Mutating a minibinder against a Tindallia BMC domain protein

A methionine on a helix, with a leucine one turn away, marked the greasy center of this site on a BMC domain-containing protein from Tindallia. Beside it lay a sheet and a lysine-rich tail. All structures here were computed, and each mutation's effect was judged from a prediction of the interface, never from measurement.

Target sequence: MSGALGMIEAIGLTSAMTAVDAACKAADIQMVGHEKVIGAGAAITITVYFTGEVAAVQSGVDAGVKAAEVSGRVLSHRVIPRPDEDVMKKLIAVKKETKKTRLKDPKGPEKEAKS

Starting binder: NSSYKFSRKERIEIVKDAIKAVKEYDPKDSKTKDNFEDAMDYVKDVFEQLPGVSGMKYFFYSMMGEIKSKGLTDSIRKDLIELLEYLLKSIENN

Here is the predicted structure of the unmutated complex.
């Protein structure tokens, strides 16, 4: 995996989702993983990670931070232009766990299942 | 499923029904389990039709994987409801 690594550490799931949505809309980058940490006072911190070309990652992180800070919920952010291979390897393992997962086989299109 | 596109009103109804299904889910009640699984499949279809939802979509599928391995724990239930409420607001605001 080549390219830069972007990070945004947000307080709460909604802030993390807001950051990712804005970052990926603003630049050609991809989510590669997340880490969830329960901090002091049971506050939940979620760090989200992006990869892509360095300039795209910088633009995406800037947009993501700006969007999430509307509520004041960003603790930190960083761009690493050439991340260590071991860091990227760990993040790829997390991404494998988020593969598209279906709880049961689909029945078919939407409307037929409702009645 | 590839050809049918949900209207905005249908997407709102799907997400509202999904929130209810998550709240009512009881692993000892096969009816609520089946309803939950059907509701999540509809939410998946909503995510596949919406632009600009990469974060919500990423976390949704992450939670589906966790549920498959651990079940719907109280922690995951809370997070999934938060995600679905965020999705609902996103649809309502567009």
């Amino acid at each position: 995996m080549s390219g830069a690594l972007g990070m945004i550490e947000a307080i709460g799931l909604t802030s993390a989702m807001t950051a990712v949505d804005a970052a990926c809309k603003a630049a050609d980058i991809q989510m590669v993983g997340h880490e969830k940490v329960i901090g002091a006072g049971a506050a939940i911190t979620i760090t989200v990670y992006f990869t892509g070309e360095v300039a795209a990652v910088q633009s995406g992180v800037d947009a993501g931070v700006k969007a999430a800070e509307v509520s004041g919920r960003v603790l930190s952010h960083r761009v690493i232009p050439r991340p260590d291979e071991d860091v990227m390897k760990k993040l790829i393992a997390v991404k494998k766990e988020t593969k598209k997962t279906r709880l049961k086989d689909p029945k078919g299109p939407e409307k037929e299942a409702k009645s | 499923n590839s050809s049918y596109k949900f209207s905005r009103k249908e997407r709102i109804e799907i997400v509202k029904d999904a929130i209810k299904a998550v709240k009512e889910y009881d692993p000892k009640d096969s009816k609520t389990k089946d309803n939950f699984e059907d509701a999540m499949d509809y939410v998946k279809d909503v995510f596949e039709q919406l632009p600009g939802v990469s974060g919500m979509k990423y976390f949704f599928y992450s939670m589906m994987g966790e549920i498959k391995s651990k079940g719907l724990t109280d922690s995951i239930r809370k997070d999934l409801i938060e995600l679905l409420e965020y999705l609902l607001k996103s649809i309502e605001n567009n």

In the starting model, Phe59 on binder helix 3 sat among target Leu13, Ala16, Met17, His34, Ile46 and Val48. Binder helix 4 lay along the target helix, and helix 2 met the tail around target Leu103. Each trial was built on and compared with the current lead, initially this design.

Trial 1. Ser30→Ala, Tyr42→Asp and Tyr86→His left computed binding about level, and the lead stayed. The shorter His86 still touched target Met17 but lost the tyrosine's contact with target Thr14 and hydrogen bond to Thr18. Binder Asp42 gained a salt bridge to target Lys114, possibly offsetting that loss. Position 30 had no lasting contact either way.

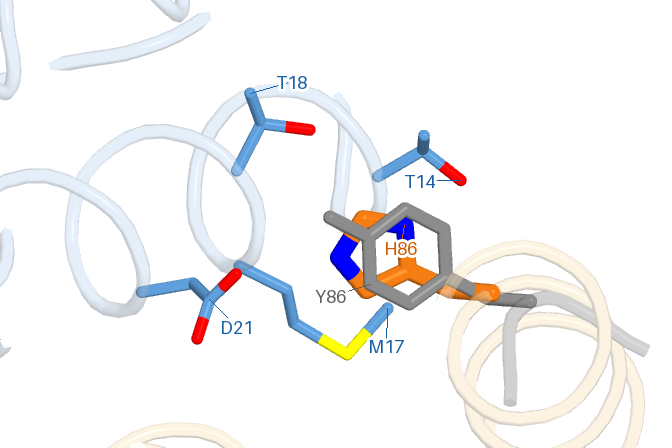
Binder Tyr86→His near target Thr14, Met17, Thr18 and Asp21, with the old side chain gray, the new one orange and target residues blue. Dashes in these pictures mark polar contacts in a single prediction; the description keeps to bonds found in a majority of the models.

Trial 2. Phe6→Tyr, Tyr58→Arg and Tyr61→Met gave a far poorer predicted binder and were dropped. Binder Tyr58 had lain across the target strand, hydrogen bonding to the backbone and side chain of His34. Arginine bonded to the target Val32 backbone instead. Binder Met61 lost the tyrosine's contact with target Lys100, and the pose shifted. With position 6 away from the interface, the missing aromatic rings were the likely cause.

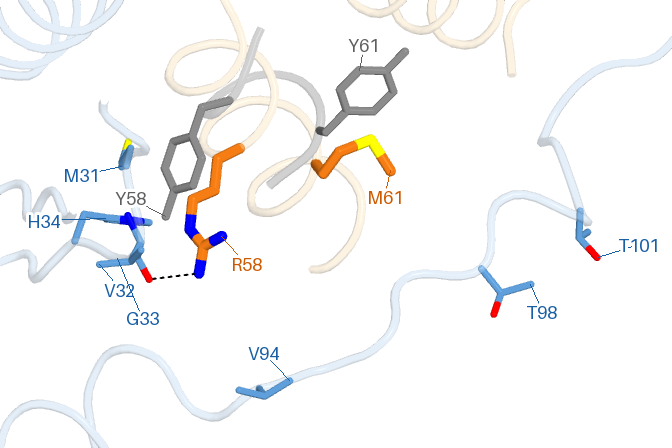
Binder Tyr58→Arg and Tyr61→Met with target Met31, Val32, Gly33, His34 and Thr98.

Trial 3. Glu37→Leu, Tyr61→Asp and Asp79→Tyr were predicted to be damaging, so the lead stood. Binder Tyr79 reached target Ile44 but, being uncharged, gave up the salt bridge to Lys36. Binder Leu37 and Asp61 lost their predecessors' tail contacts, and in the shifted pose binder Phe36 and Met40 left target Leu103.

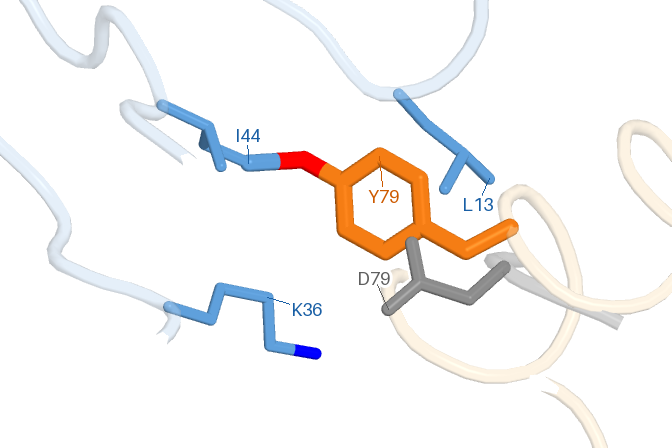
Binder Asp79→Tyr with target Leu13, Lys36 and Ile44.

Trial 4. With Ser2→Asn, Ser54→Glu and Ser75→Glu, computed binding went up, and this design became the current lead. Binder Ser75 had only grazed target Lys36, whereas the longer, negative glutamate formed a salt bridge with it. That was the likeliest source of the gain, since binder Glu54 simply kept the serine's contacts with target Asp21 and Cys24, and position 2 made no stable contact.

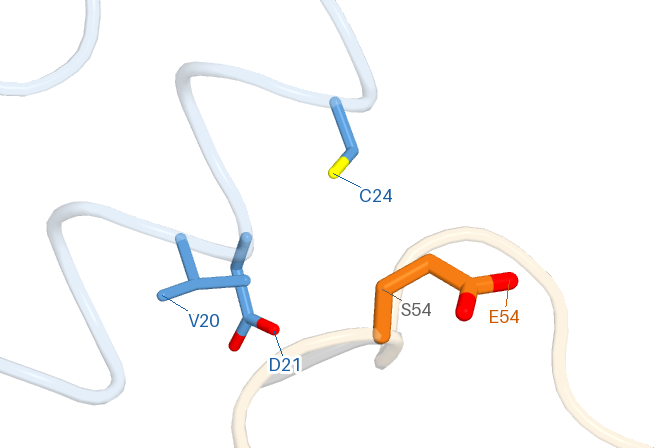
Binder Ser54→Glu near target Val20, Asp21 and Cys24, with the old binder laid onto the new pose.

Trial 5. Ser62→Gln and Gly65→His were predicted to be tolerated, with no gain to carry forward. Binder Gln62 rested against target His34 and Thr98, while His65 brushed target Glu97 and Thr101. This edge of the interface apparently had room for larger side chains without rewarding them.

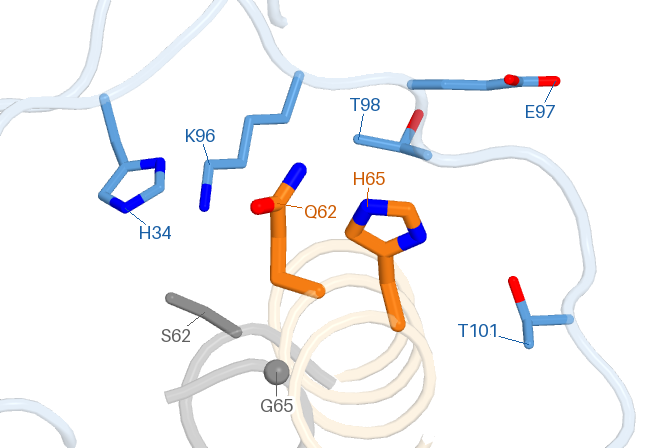
Binder Ser62→Gln and Gly65→His with target His34, Glu97, Thr98 and Thr101.

Trial 6. Val53→Ser, Asp79→Glu and Glu82→Thr made little difference to computed binding and were not kept. Binder Glu79 preserved the acid's salt bridge to target Lys36, but Thr82 lost the glutamate's hydrogen bonds to target Thr14, and Ser53 lost a faint contact with Asp21. As the pose shifted, binder Phe59 reached target Val20 and Tyr86 bonded to target Asp21, perhaps compensating.

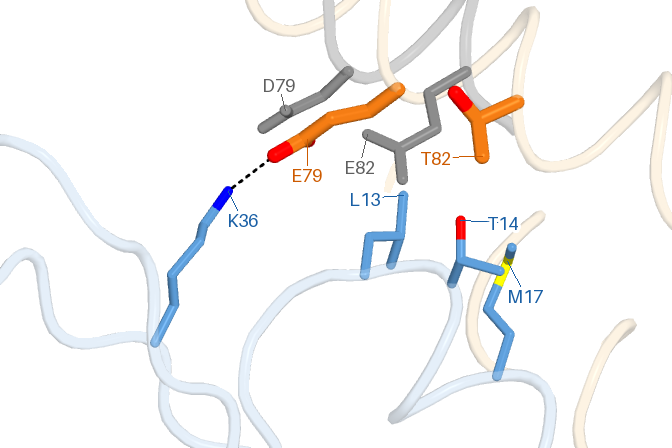
Binder Glu82→Thr and Asp79→Glu with target Leu13, Thr14, Met17 and Lys36.

Trial 7. Lys44→Tyr and Met56→Ile were predicted to be advantageous, and both entered the current lead. Binder Lys44 had no persistent contact in the previous lead, but tyrosine lay against target Lys100 and Arg102. A ring can support those long side chains without repelling their charge. Binder Asp45 also paired with target Arg102. At position 56, contact moved from target Met17 to the side of Asp21, while binder Phe59 gained target Val20 and backbone hydrogen bonds from binder positions 54 to 56 disappeared. Neither mutation was tested alone.

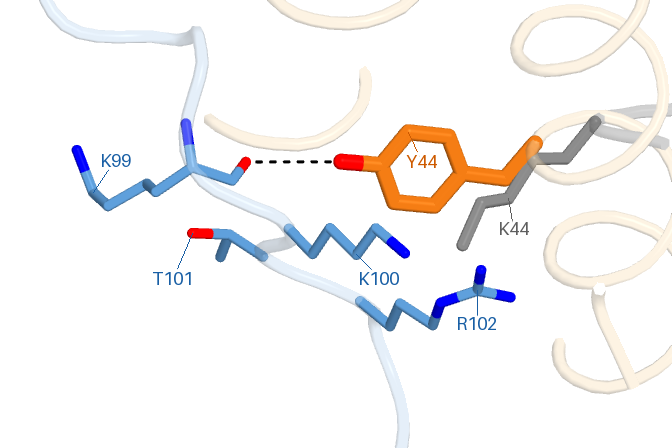
Binder Lys44→Tyr with target Lys99, Lys100, Thr101 and Arg102.

Trial 8. Asp41→Asn and Gly65→His sent computed binding down and were discarded. Binder Asp41 had held target Arg102 through a salt bridge and a backbone hydrogen bond. Neutral asparagine bonded to the backbone of target Lys104 and Asp105 instead. Binder His65 added contacts with target Glu97 and Thr98 and had been tolerated in trial 5, so the lost charge was the stronger suspect.

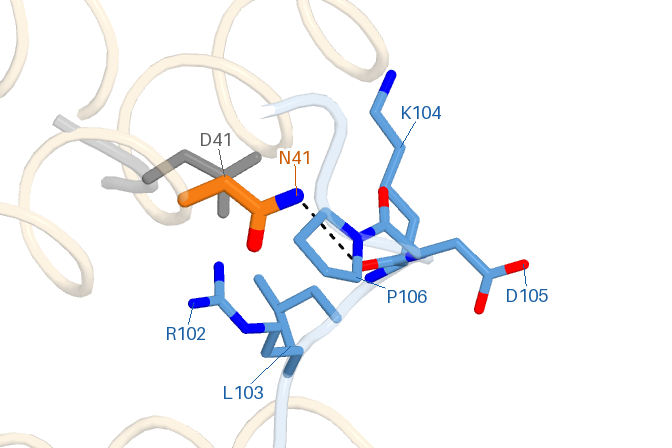
Binder Asp41→Asn with target Arg102, Leu103, Lys104 and Asp105.

Trial 9. Phe6→Tyr and Tyr86→His produced a poorer predicted binder, leaving the lead in place. Binder Tyr86 now spanned target Met17, Thr18 and Asp21 and hydrogen bonded to the aspartate, whereas histidine touched only Met17. Position 6 again made no contact. The tyrosine may have mattered more here than in trial 1, where it lacked the Asp21 bond and had different accompanying mutations.

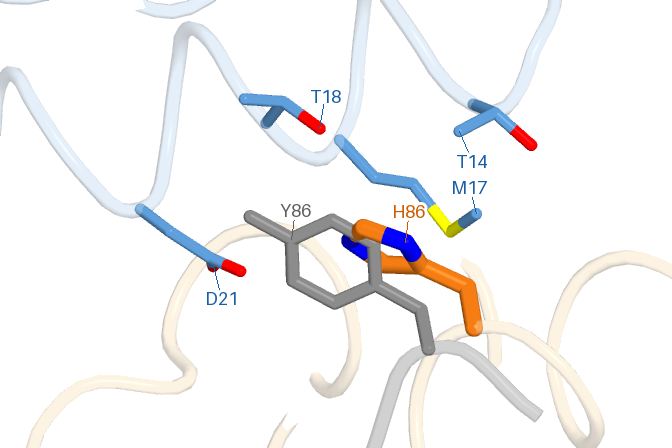
Binder Tyr86→His with target Thr14, Met17, Thr18 and Asp21.

Trial 10. Computed binding fell with Lys28→Asn, Phe60→Tyr and Tyr86→His, and none was retained. Binder positions 28 and 60 stayed clear of the target. His86 met target Thr14 and Met17 but missed Asp21, and binder Phe59 again slipped off target Val20, suggesting that the longer tyrosine helped seat this side of the interface.

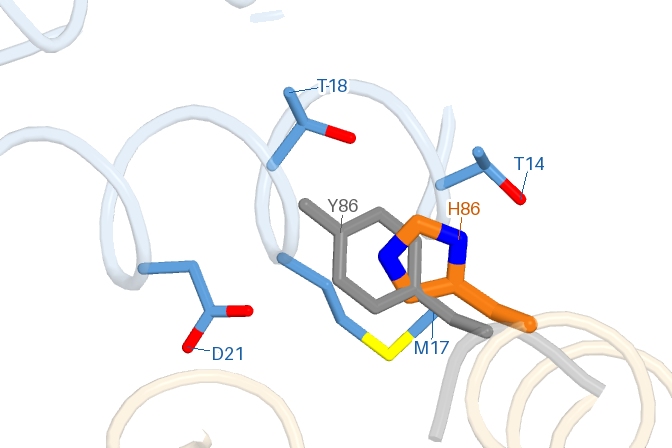
Binder Tyr86→His beside target Thr14, Met17, Thr18 and Asp21.

Trial 11. Asp41→Asn combined with Tyr86→His was predicted to be damaging and was set aside. The binder lost the Asp41 salt bridge to target Arg102 and the Tyr86 hydrogen bond to target Asp21. A bond from binder Asn41 to the target Lys104 backbone apparently could not replace them.

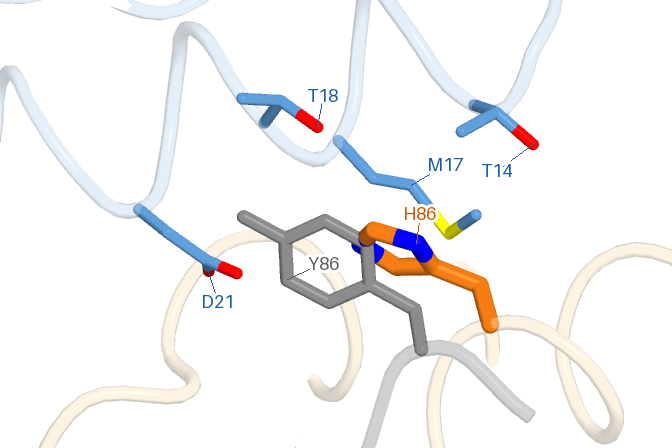
Binder Tyr86→His and nearby target Thr14, Met17, Thr18 and Asp21.

Trial 12. Under Gly55→Glu and Met64→Ile, computed binding dropped sharply, and the lead held. Both touched more of the target: binder Glu55 pressed against target Val20 and Cys24, and Ile64 added target Thr101 and Arg102 to the methionine's Leu103 contact. Yet binder Ile56 and Tyr86 lost interactions with target Asp21. A side chain in place of glycine may have crowded the target helix, here also bringing an acid near that aspartate.

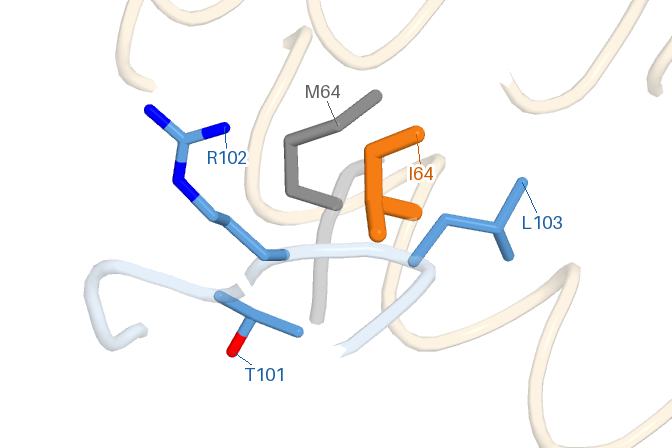
Binder Met64→Ile with target Thr101, Arg102 and Leu103.

Trial 13. Tyr44→Phe and Leu83→Asn made a poorer predicted binder and went no further. Binder Phe44 kept the ring's contacts with target Lys100 and Arg102 and added Thr101. Binder Asn83 still touched target Met17, but a polar amide is a less natural partner for methionine than leucine is. Either that mismatch or the missing tyrosine hydroxyl could have contributed.

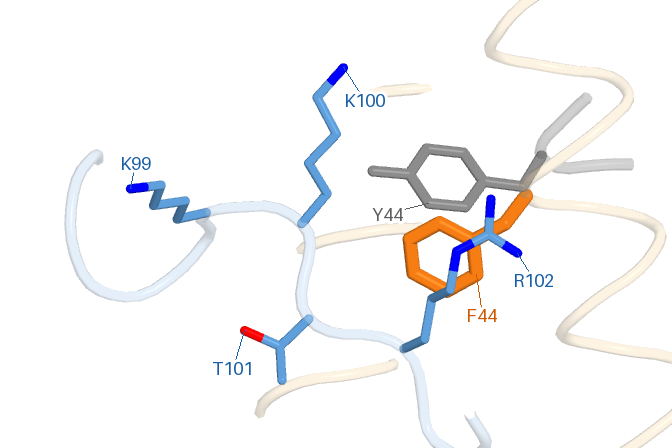
Binder Tyr44→Phe with target Lys99, Lys100, Thr101 and Arg102.

Trial 14. Tyr44→Phe with Glu75→Ser lowered computed binding, so the lead was unchanged. Binder Phe44 again lay along the target tail, while Ser75 gave up the salt bridge to target Lys36. This fitted the reading of trial 4, although phenylalanine appeared in both this trial and the previous one and may itself have carried a cost.

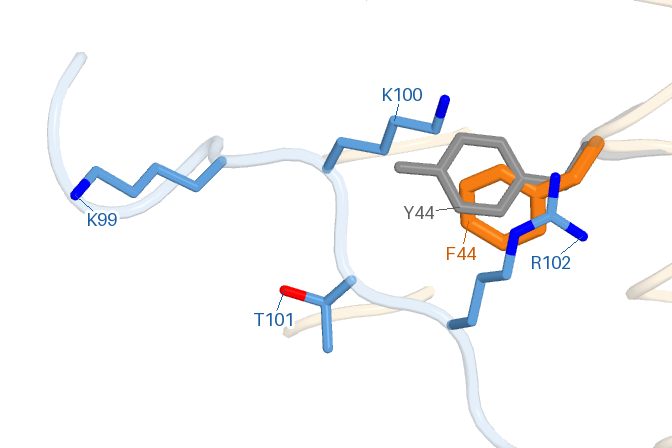
Binder Tyr44→Phe beside target Lys99, Lys100, Thr101 and Arg102.

Trial 15. Asp38→Glu and Tyr44→Trp were predicted to be damaging and were not adopted. Binder Glu38 kept the charge but lost the salt bridge to target Lys104, only skimming Lys114. The bulkier Trp44 contacted target Thr101 and Arg102 but left Lys100. Side-chain shape seemed to matter along the tail as well as chemical class.

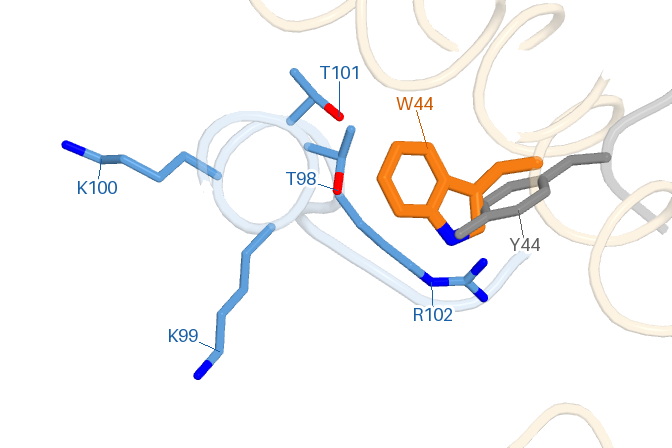
Binder Tyr44→Trp with target Lys100, Thr101 and Arg102.

Trial 16. Asp38→Arg, Met63→Arg and Glu82→Ile yielded a far poorer predicted binder and were rejected. Binder Arg38 could not pair with target Lys104. Arg63 exchanged hydrophobic contact with target Leu13 for a positive charge close to Lys36. Binder Ile82 lost the hydrogen bonds to target Thr14, but that loss had been tolerated in trial 6, which pointed toward the arginines.

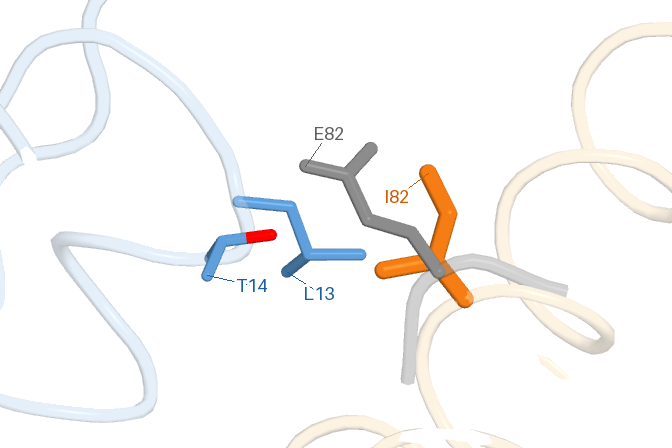
Binder Glu82→Ile with target Leu13 and Thr14.

Trial 17. Computed binding went down steeply with Glu37→Gln, Gly55→Ile and Phe59→Trp, and the lead remained. Binder Trp59 gained target Met31 and a hydrogen bond to His34 but lost Ala16, Val20 and Ile46, as though too large for the pocket. Binder Ile55 added bulk against target Val20, and Gln37 left target Leu103. Binder Tyr58 also lost its bond to the target His34 backbone, consistent with crowding along helix 3.

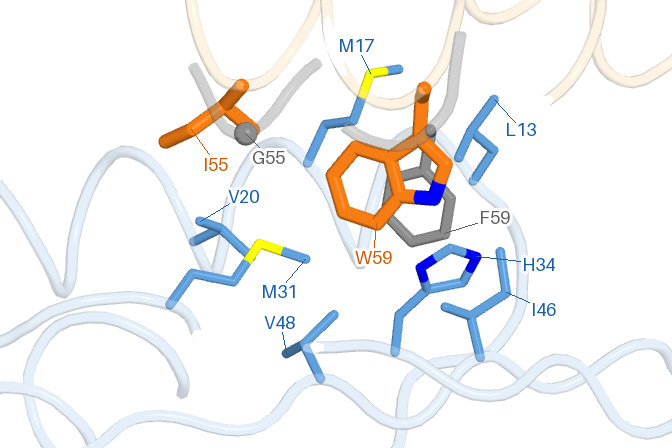
Binder Phe59→Trp and Gly55→Ile with target Leu13, Met17, Val20, Met31, His34, Ile46 and Val48.

Trial 18. Glu37→Lys, Glu48→Asp and Phe59→Leu were predicted to weaken binding and were left behind. Binder Leu59 touched only target Met17 and His34, seemingly underfilling the pocket, and Tyr58 lost its hold on target His34. The shorter Asp48 paired with target Arg102 but no longer Lys100. Binder Lys37 brought positive charge toward the basic tail and only grazed target Leu103.

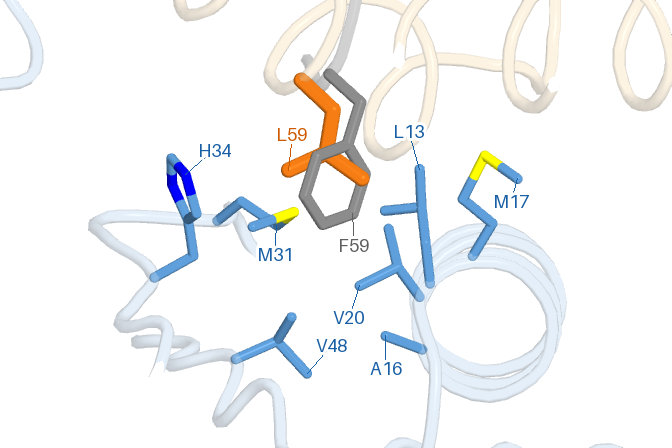
Binder Phe59→Leu with target Leu13, Ala16, Met17, Val20, His34 and Val48.

Trial 19. Tyr44→Gln, Ile76→Val and Tyr86→Lys resulted in a poorer predicted binder and did not replace the lead. Binder Lys86 formed a salt bridge to target Asp21 and a hydrogen bond to Thr18, while Gln44 kept target Arg102 but lost Lys100. Position 76 made no contact. The new polar bonds apparently did not make up for removing both rings.

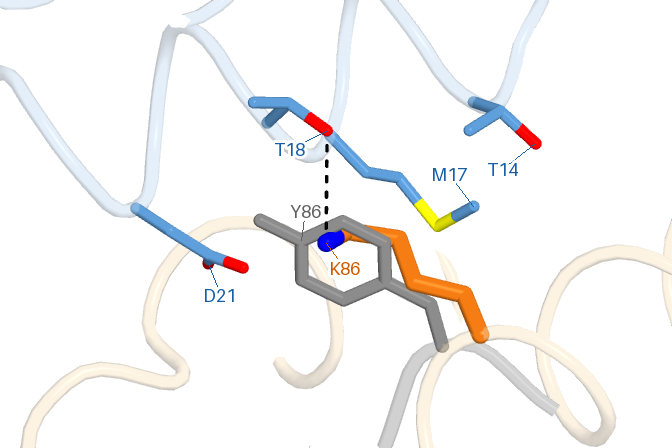
Binder Tyr86→Lys with target Thr14, Met17, Thr18 and Asp21.

The best design was the lead from trial 7, carrying Ser2→Asn, Lys44→Tyr, Ser54→Glu, Met56→Ile and Ser75→Glu. It was a far better predicted binder than the start, with a confidently modelled interface.

Final binder: NNSYKFSRKERIEIVKDAIKAVKEYDPKDSKTKDNFEDAMDYVYDVFEQLPGVEGIKYFFYSMMGEIKSKGLTDEIRKDLIELLEYLLKSIENN

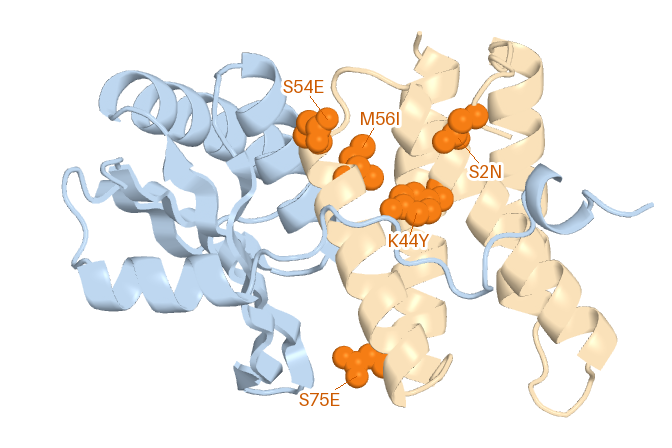
The final complex, with the target pale blue, the binder pale orange and side chains that differ from the start as orange spheres.

Although the mutations always came in groups, the predictions favored a consistent pattern. On the target's folded domain, they favored binder Phe59 in the hydrophobic pocket, Tyr58 against target His34, and Tyr86 reaching target Asp21. Hydrophobic binder Met63 and Leu83 covered target Leu13 and Met17, and acids at binder positions 75 and 79 met target Lys36.

Along the basic tail, they favored binder Tyr44 against target Lys100 and Arg102, with binder Asp38, Asp41, Asp45 and Glu48 supplying opposite charges and Phe36, Met40 and Met64 surrounding target Leu103. The changes to avoid, by these predictions, were a bulky replacement for binder Gly55, a larger or smaller residue at 59, loss of the key tyrosines, and positive charge facing the target's lysines.